# Mutations in a minibinder against a bacterial kinase

The starting design was a 66-residue minibinder modelled against a kinase sequence from the Terrabacteria group.

Target: MYLLVGLPGSGKTTKARQLEVEAPALRLTLDEWMIPLFRRNVQAERDALEGRLIWIALRALQLHTNAILDFGFWSKDERSSLRWFARQIGAKSQVIYLPIDPETQRRRIQNRFAEAPEQTWPMSEEELTKWRAFFQEPDEAELHGTVLEDAPQGYASWSAWAASRWPSLPAAAN

Starting design: MLFDFSEFVEFFDREQLEKFLRQLAKLYAKSRNPTHRKFLRQLLDYFFKNNDFAGFEAFDFYRRFR

Predicted structure:
Amino acid sequence: MYLLVGLPGSGKTTKARQLEVEAPALRLTLDEWMIPLFRRNVQAERDALEGRLIWIALRALQLHTNAILDFGFWSKDERSSLRWFARQIGAKSQVIYLPIDPETQRRRIQNRFAEAPEQTWPMSEEELTKWRAFFQEPDEAELHGTVLEDAPQGYASWSAWAASRWPSLPAAAN
Amino acid sequence: MLFDFSEFVEFFDREQLEKFLRQLAKLYAKSRNPTHRKFLRQLLDYFFKNNDFAGFEAFDFYRRFR
């Protein structure tokens, strides 16, 4: 299972398309689903769709099909929960981090929307700043797949944490 | 990992569900890997078998490539 990590404009989807062919792996690129389904970028709708695509990916892994989650995974807890699920299935996970500076990000986002508005979301400078502030950069343990911390205080397990984060993901997913 | 399709539809209205299944069927039609095609076909057959989707464009699209 591949977790593509990066801010919008980081080149995650380009990397995901390469891995789709090279691994091979089933590529799930969130924005390719969001735009046809919702025609807007609303967090609750993203969360619901993410949980369903995660379910598809975990089911694929159980049936010996490799998967790519090209969502962004800005939270460390999101990444840790999915690394935990992969371990429960007996599958490997890999965090693939694509960093991007603010100026390059802004330029790429503006160019994408100008060139293909039906395939991208418009983004304000305020949204870009907010998202960069929320982003938790992957650490060495995540990049090397070595240490997996316990679920946060207040959660009995990573399964319970994930069910809270993605209500559309079944809590019984082992 | 198996759950009832009713749990799946809880988070989407009928229009959103049709669009979701259409995207899944497009993924199937574009896939060239036999293992990926087998997985996606099993998944789509499960979804369409367990629900009345008569009149869904996604179902007609899927049958053309199945």

The binder's first helix and flanking loops lay around the target's Arg52. Its second helix set Phe20 among the target's Trp33, Leu37, Leu49, Arg52, Leu53 and Ile56, and its third covered the target's Leu26 and the stretch from Trp55 to Thr65.

All structures and effects on binding were computed, not measured. Each round mutated the best binder so far, called the reference.

## Round 1: E7D, Q23N, F39K

The binder's Glu7 hydrogen-bonded through its backbone to target Arg52, Gln23 touched target Glu32, Trp33 and Pro36, and Phe39 lay against target Leu26, Ile56, Arg59, Ala60 and Leu63. The mutations were judged a loss for predicted binding. Asp7 and Asn23 kept their predecessors' hydrogen bonds, but Lys39 reached only target Thr65, suggesting that a charged side chain suited this largely nonpolar patch poorly.

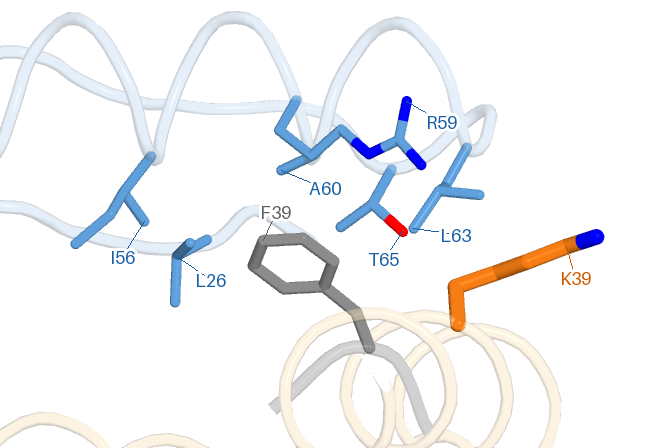
F39K near target Leu26, Ile56 and Thr65, with the old side chain gray, the new one orange and target residues blue. In every panel, a dashed line is a polar contact in that particular model; some don't hold up in repeat predictions, and the text doesn't count them.

## Round 2: Q16V, H36W

The binder's Gln16 touched target Phe38, and His36 met target Pro24, Ala25 and Thr65. The computed call was weaker binding. Val16 added target Leu37, while Trp36 hydrogen-bonded to Thr65 and covered Leu26. Binder Phe39 and Leu40 both lost Leu26, so the large indole may have crowded them out.

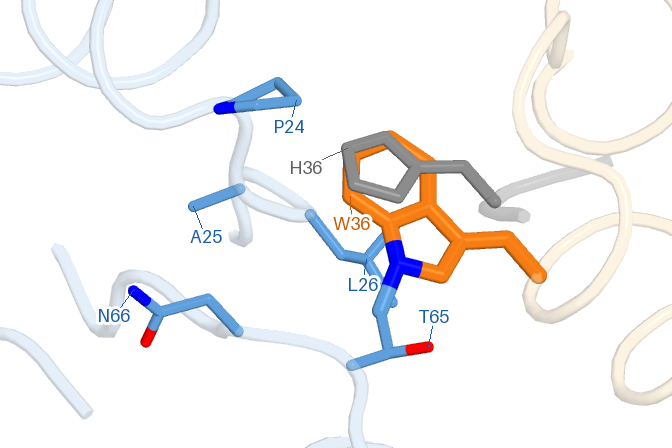
H36W beside target Ala25, Leu26 and Thr65.

## Round 3: F20M, L24R, L27F

The binder's Phe20 filled its hydrophobic site, Leu24 touched target Trp33, and Leu27 touched target Leu26. This variant fell far short of the reference in the prediction. It could not be placed reliably; removing a ring and adding a charge near Trp33 were plausible causes.

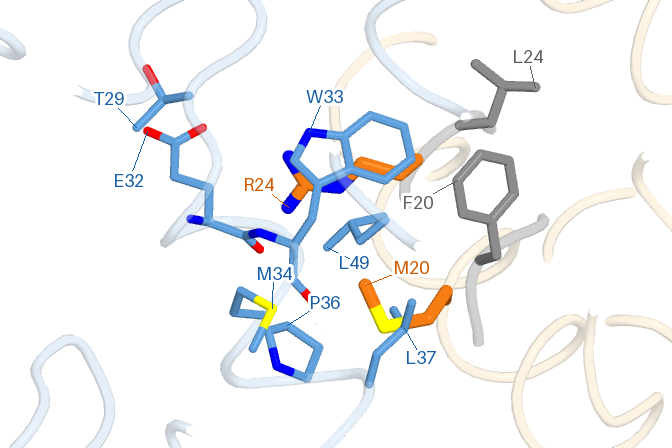
F20M and L24R laid onto the reference pose near target Trp33, Leu37 and Leu49.

## Round 4: F3V, L24G, L27M

The binder's Phe3 rested on target Arg52 and Trp55, Leu24 on Trp33, and Leu27 on Leu26. Predicted binding went down. Met27 added target Leu28 and Trp33, but Val3 traded Arg52 for Pro170 and Gly24 only grazed Trp33. Lost packing, or glycine loosening the helix, may have been responsible.

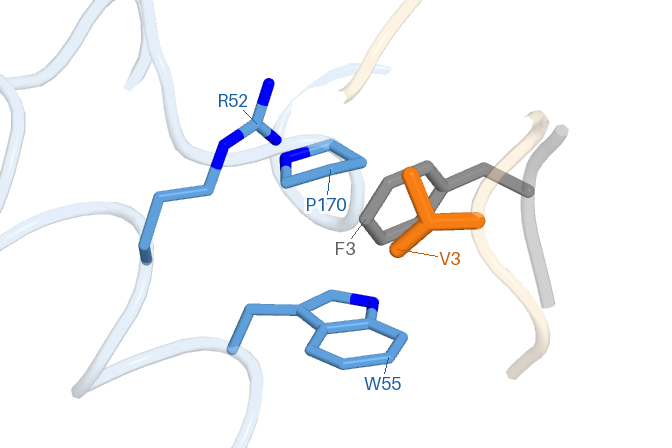
F3V near target Arg52, Trp55 and Pro170.

## Round 5: Q23D, F39M, Q42N

The binder's Gln23 hydrogen-bonded to the backbone of target Glu32, Phe39 covered the patch around target Ile56, and Gln42 brushed target Leu63. With these mutations, modelled binding declined sharply. No dependable pose emerged. Losing the ring at 39 or placing an acid near Glu32 could have contributed.

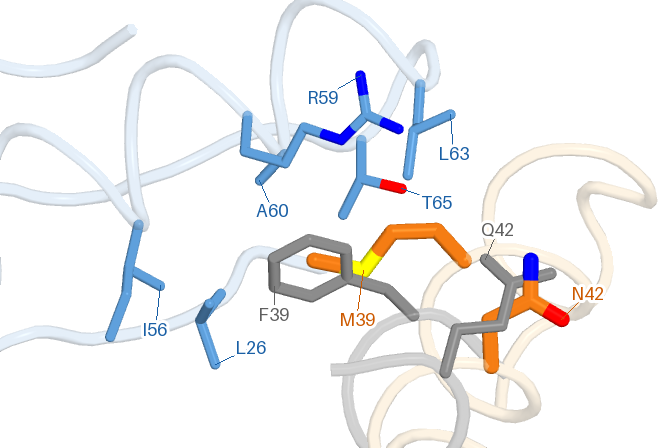
F39M and Q42N near target Ile56, Arg59 and Leu63.

## Round 6: M1R, F8E, F11Y

The binder's Met1 skimmed the surface near target Trp55, Phe8 contacted target Arg52, and Phe11 met target Arg52, Pro167 and Ser168. The prediction suggested that this variant might well bind as tightly as the reference, which was retained. Arg1 hardly engaged, Glu8 formed a salt bridge with Arg52, and Tyr11 hydrogen-bonded to the Pro167 backbone. These polar bonds perhaps only repaid the cost of displacing water.

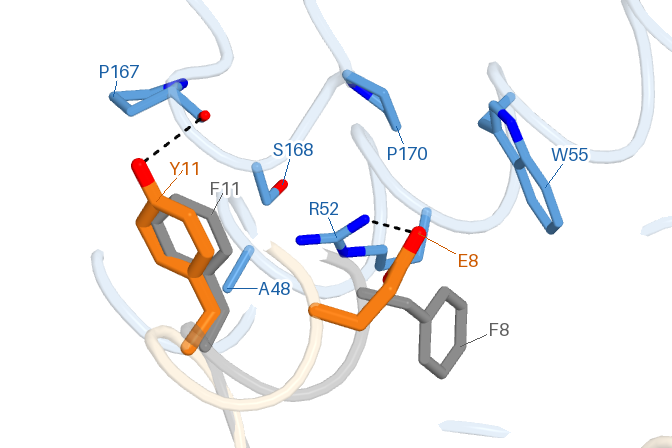
F11Y and F8E near target Arg52, Pro167 and Ser168.

## Round 7: F8Q, Q16L

The binder's Phe8 lay on target Arg52 and Gln16 on target Phe38. The pair appeared neutral for predicted binding. Both replacements kept those partners, although hydrogen bonds from binder positions 7, 8 and 23 disappeared, suggesting that these bonds were not essential.

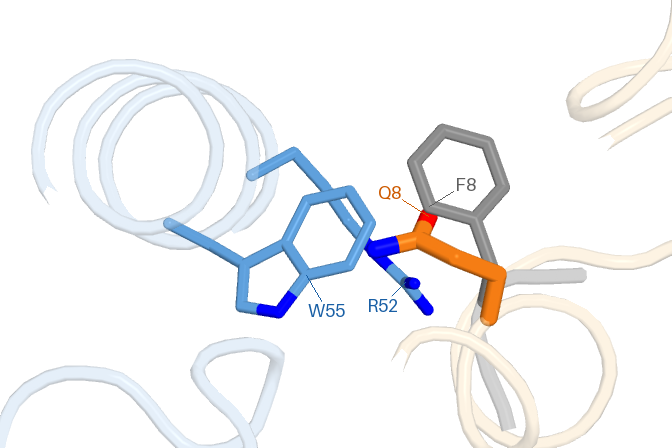
F8Q beside target Arg52 and Trp55.

## Round 8: L2Q, F8Y, F11Y

The binder's Leu2 had no stable partner, while Phe8 and Phe11 both met target Arg52. The computed call was unchanged binding. Gln2 made a backbone hydrogen bond with target Ala173, Tyr8 added Trp55, and Tyr11 bonded to the Pro167 backbone. Such peripheral additions apparently counted for little.

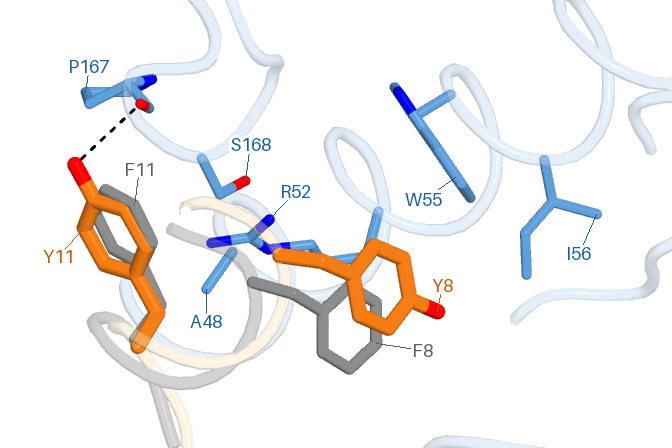
F11Y and F8Y near target Arg52, Trp55 and Pro167.

## Round 9: F11Y, E18L

The binder's Phe11 touched target Arg52, Pro167 and Ser168; Glu18 had no lasting contact. The variant was predicted to underperform the reference. Tyr11 hydrogen-bonded through its backbone to Arg52 instead of bonding to Pro167, and Leu18 stayed off the target. Since tyrosine had been tolerated before, suspicion fell on E18L, though the contacts offered no clear explanation.

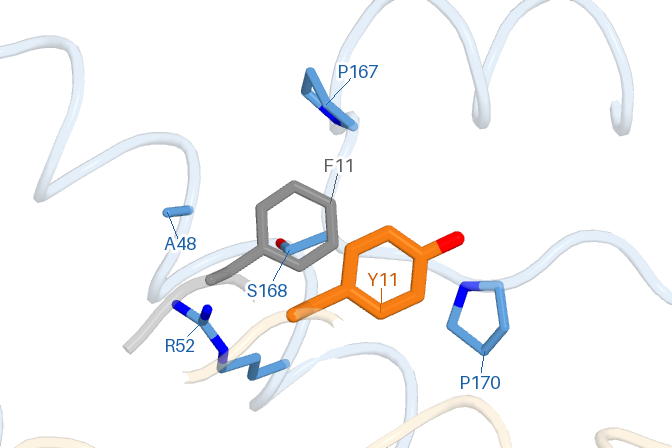
F11Y near target Arg52, Pro167 and Ser168.

## Round 10: L2E, L27V

The binder's Leu2 was unengaged, and Leu27 touched target Leu26. Predicted binding stayed flat. Glu2 found no partner and the shorter Val27 only brushed target Leu26 and Trp33, implying that Leu27 had contributed modestly.

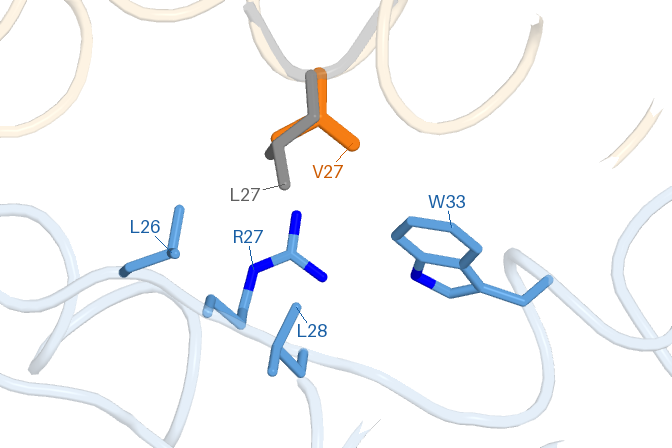
L27V near target Leu26 and Trp33.

## Round 11: F20R, L43M

The binder's Phe20 occupied the site between target Trp33 and Ile56, and Leu43 touched target Trp55 and Ile56. When both were replaced, modelled binding dropped steeply. The pose was unresolved. Arginine would have brought a positive charge into a hydrophobic site next to target Arg52, a likely liability.

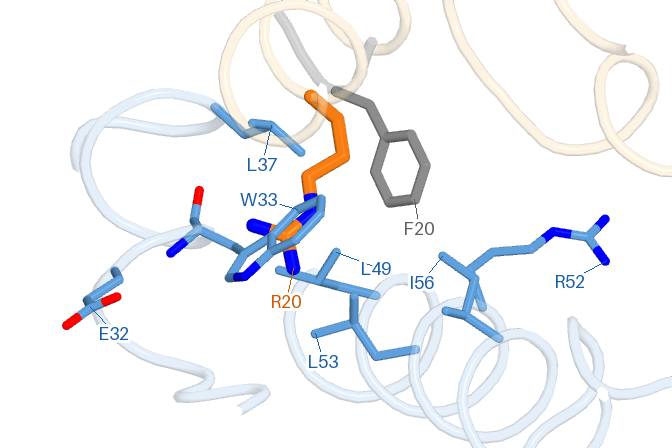
F20R laid onto the reference pose among target Trp33, Leu49, Arg52 and Ile56.

## Round 12: F11T, Q23M, H36Y

The binder's Phe11 reached target Arg52, Pro167 and Ser168, Gln23 bonded to target Glu32, and His36 met target Pro24, Ala25 and Thr65. By the prediction, this variant might well bind far less tightly. Thr11 lost Pro167, Met23 lost the hydrogen bond, and Tyr36 touched only Leu26. Binder Phe20 also lost target Leu37 and Leu49, suggesting a shifted pose, perhaps driven by bulk at 36.

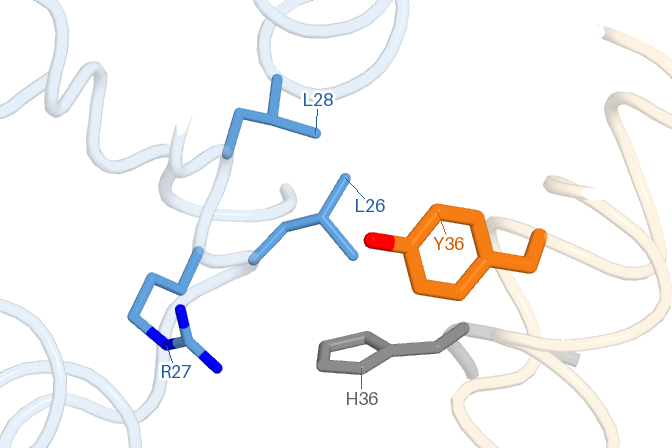
H36Y near target Leu26, Arg27 and Leu28, with the old binder laid onto the new pose.

## Round 13: L2G, F3D, L24F

The binder's Leu2 was free, Phe3 lay on target Arg52 and Trp55, and Leu24 on target Trp33. The set was judged detrimental to predicted binding. Phe24 added target Ile56, but Gly2 and Asp3 made no stable contacts, and binder Leu43 lost Trp55. As in round 4, positions 3 and 24 changed together, so either could have been responsible.

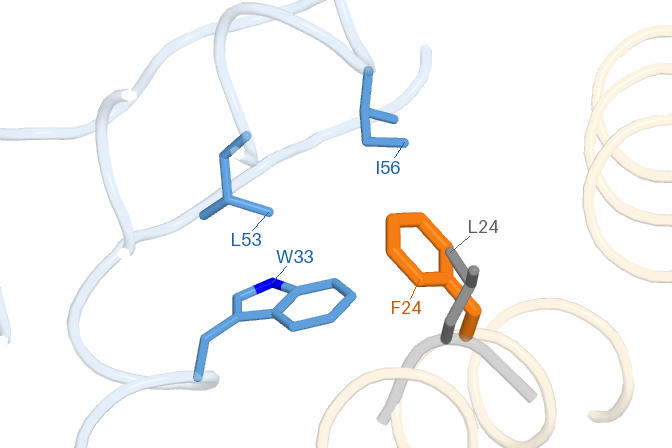
L24F near target Trp33, Leu53 and Ile56.

## Round 14: F11Y, Q23V, K38R

The binder's Phe11 contacted target Arg52, Pro167 and Ser168, Gln23 contacted target Glu32, Trp33 and Pro36, and Lys38 was unengaged. The computed call was no appreciable change. Tyr11 bonded to the Pro167 backbone and Arg38 stayed free. Val23 lost the Glu32 hydrogen bond but still covered Trp33 and Pro36, which apparently sufficed.

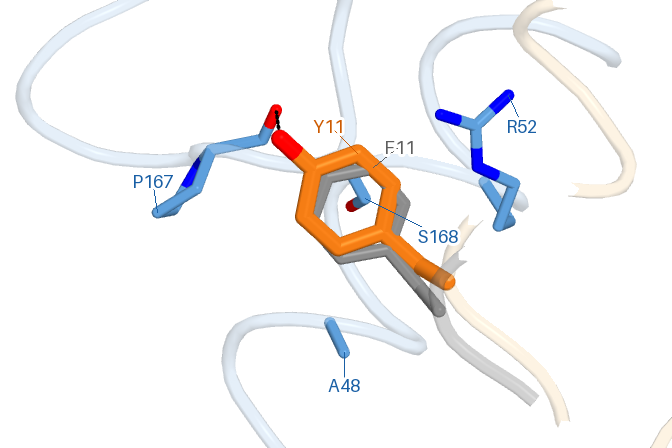
F11Y beside target Ala48, Arg52, Pro167 and Ser168.

## Round 15: L2R, Q23V, H36Q

The binder's Leu2 lacked a partner, Gln23 bonded to target Glu32, and His36 sat against target Pro24, Ala25 and Thr65. The variant performed like the reference in the prediction. Arg2 grazed the target, Val23 packed as before, and Gln36 hydrogen-bonded to the Ala25 backbone while touching Leu26 and Thr65. Glutamine seemed easier to accommodate here than the large aromatics.

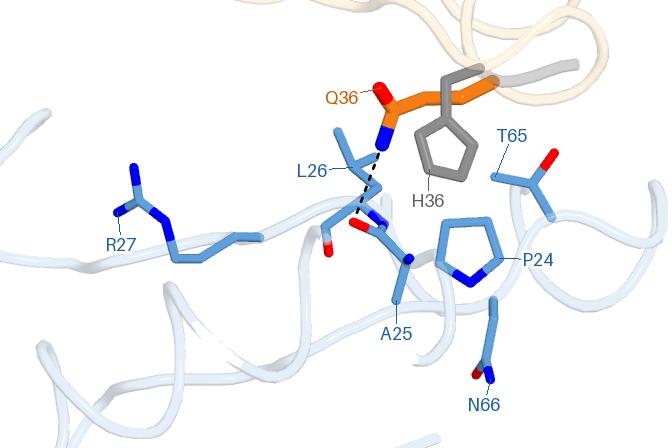
H36Q near target Ala25, Leu26 and Thr65.

## Round 16: L27M, H36V

The binder's Leu27 touched target Leu26, and His36 touched target Pro24, Ala25 and Thr65. Predicted binding went up, and this variant became the reference. Met27 spanned Leu26 and Trp33, Val36 packed against Ala25 and Leu26, and binder Asn33 and Thr35 picked up Pro24 and Thr65, respectively. A small nonpolar residue at 36 may have let the helix settle closer, although neither mutation was tested alone.

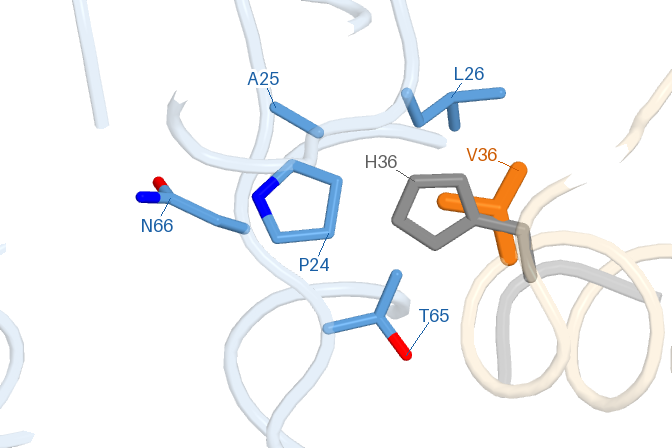
H36V near target Ala25, Leu26 and Thr65.

## Round 17: F3I, F8L, L40R

In the new reference, Phe3 lay on target Trp55 and Arg59, Phe8 on target Arg52 and Trp55, and Leu40 on target Leu26. Introducing the mutations lowered modelled binding greatly. The complex had no credible pose. Position 8 had tolerated varied residues, so the charge beside Leu26 or the missing ring at 3 seemed likelier causes.

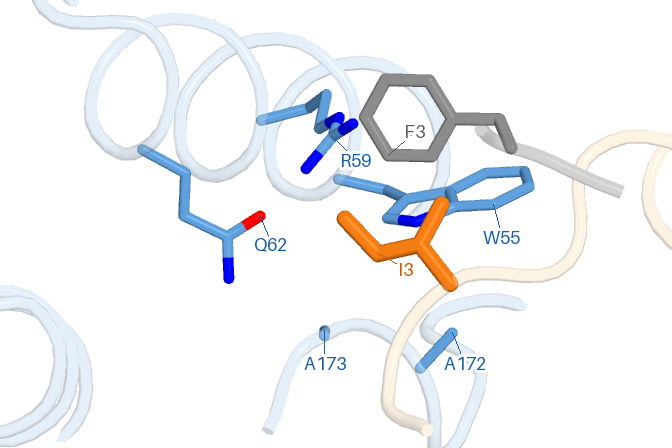
F3I laid onto the reference pose near target Trp55 and Arg59.

## Round 18: F8V, E10W

The binder's Phe8 touched target Arg52 and Trp55, while Glu10 had no persistent contact. This variant was expected to bind about as tightly as the reference, which was kept. Val8 retained both partners and Trp10 merely skimmed Arg52, again suggesting that position 8 needed no ring.

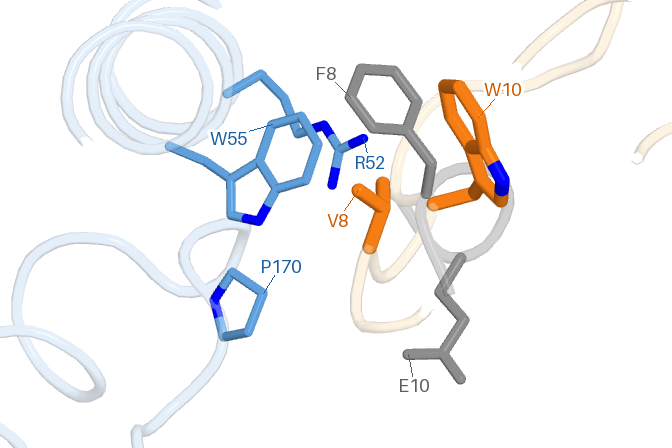
F8V and E10W near target Arg52 and Trp55, with the old binder laid onto the new pose.

## Round 19: D4F, Y46E, D52G

The binder's Asp4 brushed target Trp55; its Tyr46 and Asp52 had no stable partners. The set was judged a gain for predicted binding and was carried forward. Glu46 formed a salt bridge with target Arg59, whereas Phe4 and Gly52 stayed off the target. Binder Met1 and Leu43 gained Trp55 and Leu24 gained Ile56, while Phe3, Phe8 and Phe11 gave up some packing. The charge pair was a plausible, though unisolated, source of the gain.

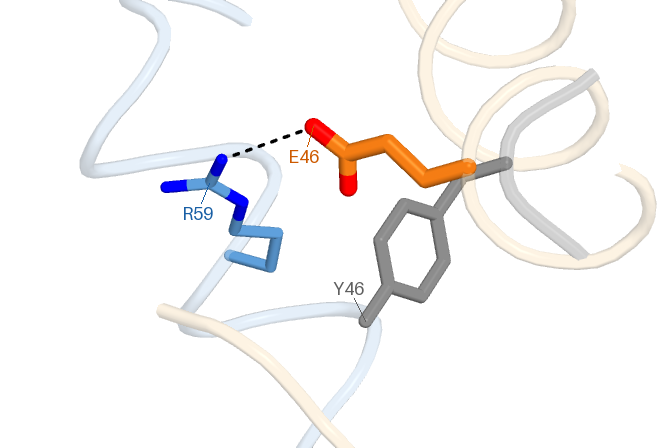
Y46E beside target Arg59.

## The resulting design

The best design carried D4F, L27M, H36V, Y46E and D52G. It had a confidently modelled interface and was predicted to bind far better than the start.

Final design: MLFFFSEFVEFFDREQLEKFLRQLAKMYAKSRNPTVRKFLRQLLDEFFKNNGFAGFEAFDFYRRFR

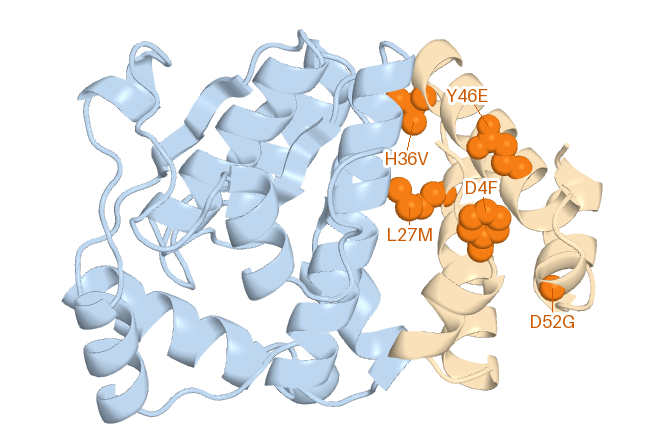
The final complex, with the target pale blue, the binder pale orange and side chains differing from the start as orange spheres.

## What the predictions favor

The predictions favored a hydrophobic interface built on binder Phe20, between target Trp33 and Ile56, and binder Phe39, between target Leu26 and Leu63. They also favored keeping the binder's Phe3 against Trp55 and its leucines at 24, 40 and 43. Every variant altering one of these positions fared worse, though always with other mutations present.

The gains came with flexible Met27 reaching target Trp33, compact Val36 on target Ala25 and Leu26, and acidic Glu46 opposite target Arg59. Binder positions 2 and 8 were permissive, 11 generally accepted phenylalanine or tyrosine, and 23 accepted glutamine or valine. Extra polar bonds near target Arg52 and Pro167 brought no evident benefit. The predictions argued against large aromatics at binder position 36, loss of the rings at 3, 20 and 39, and positive charges at 20, 24, 39 or 40.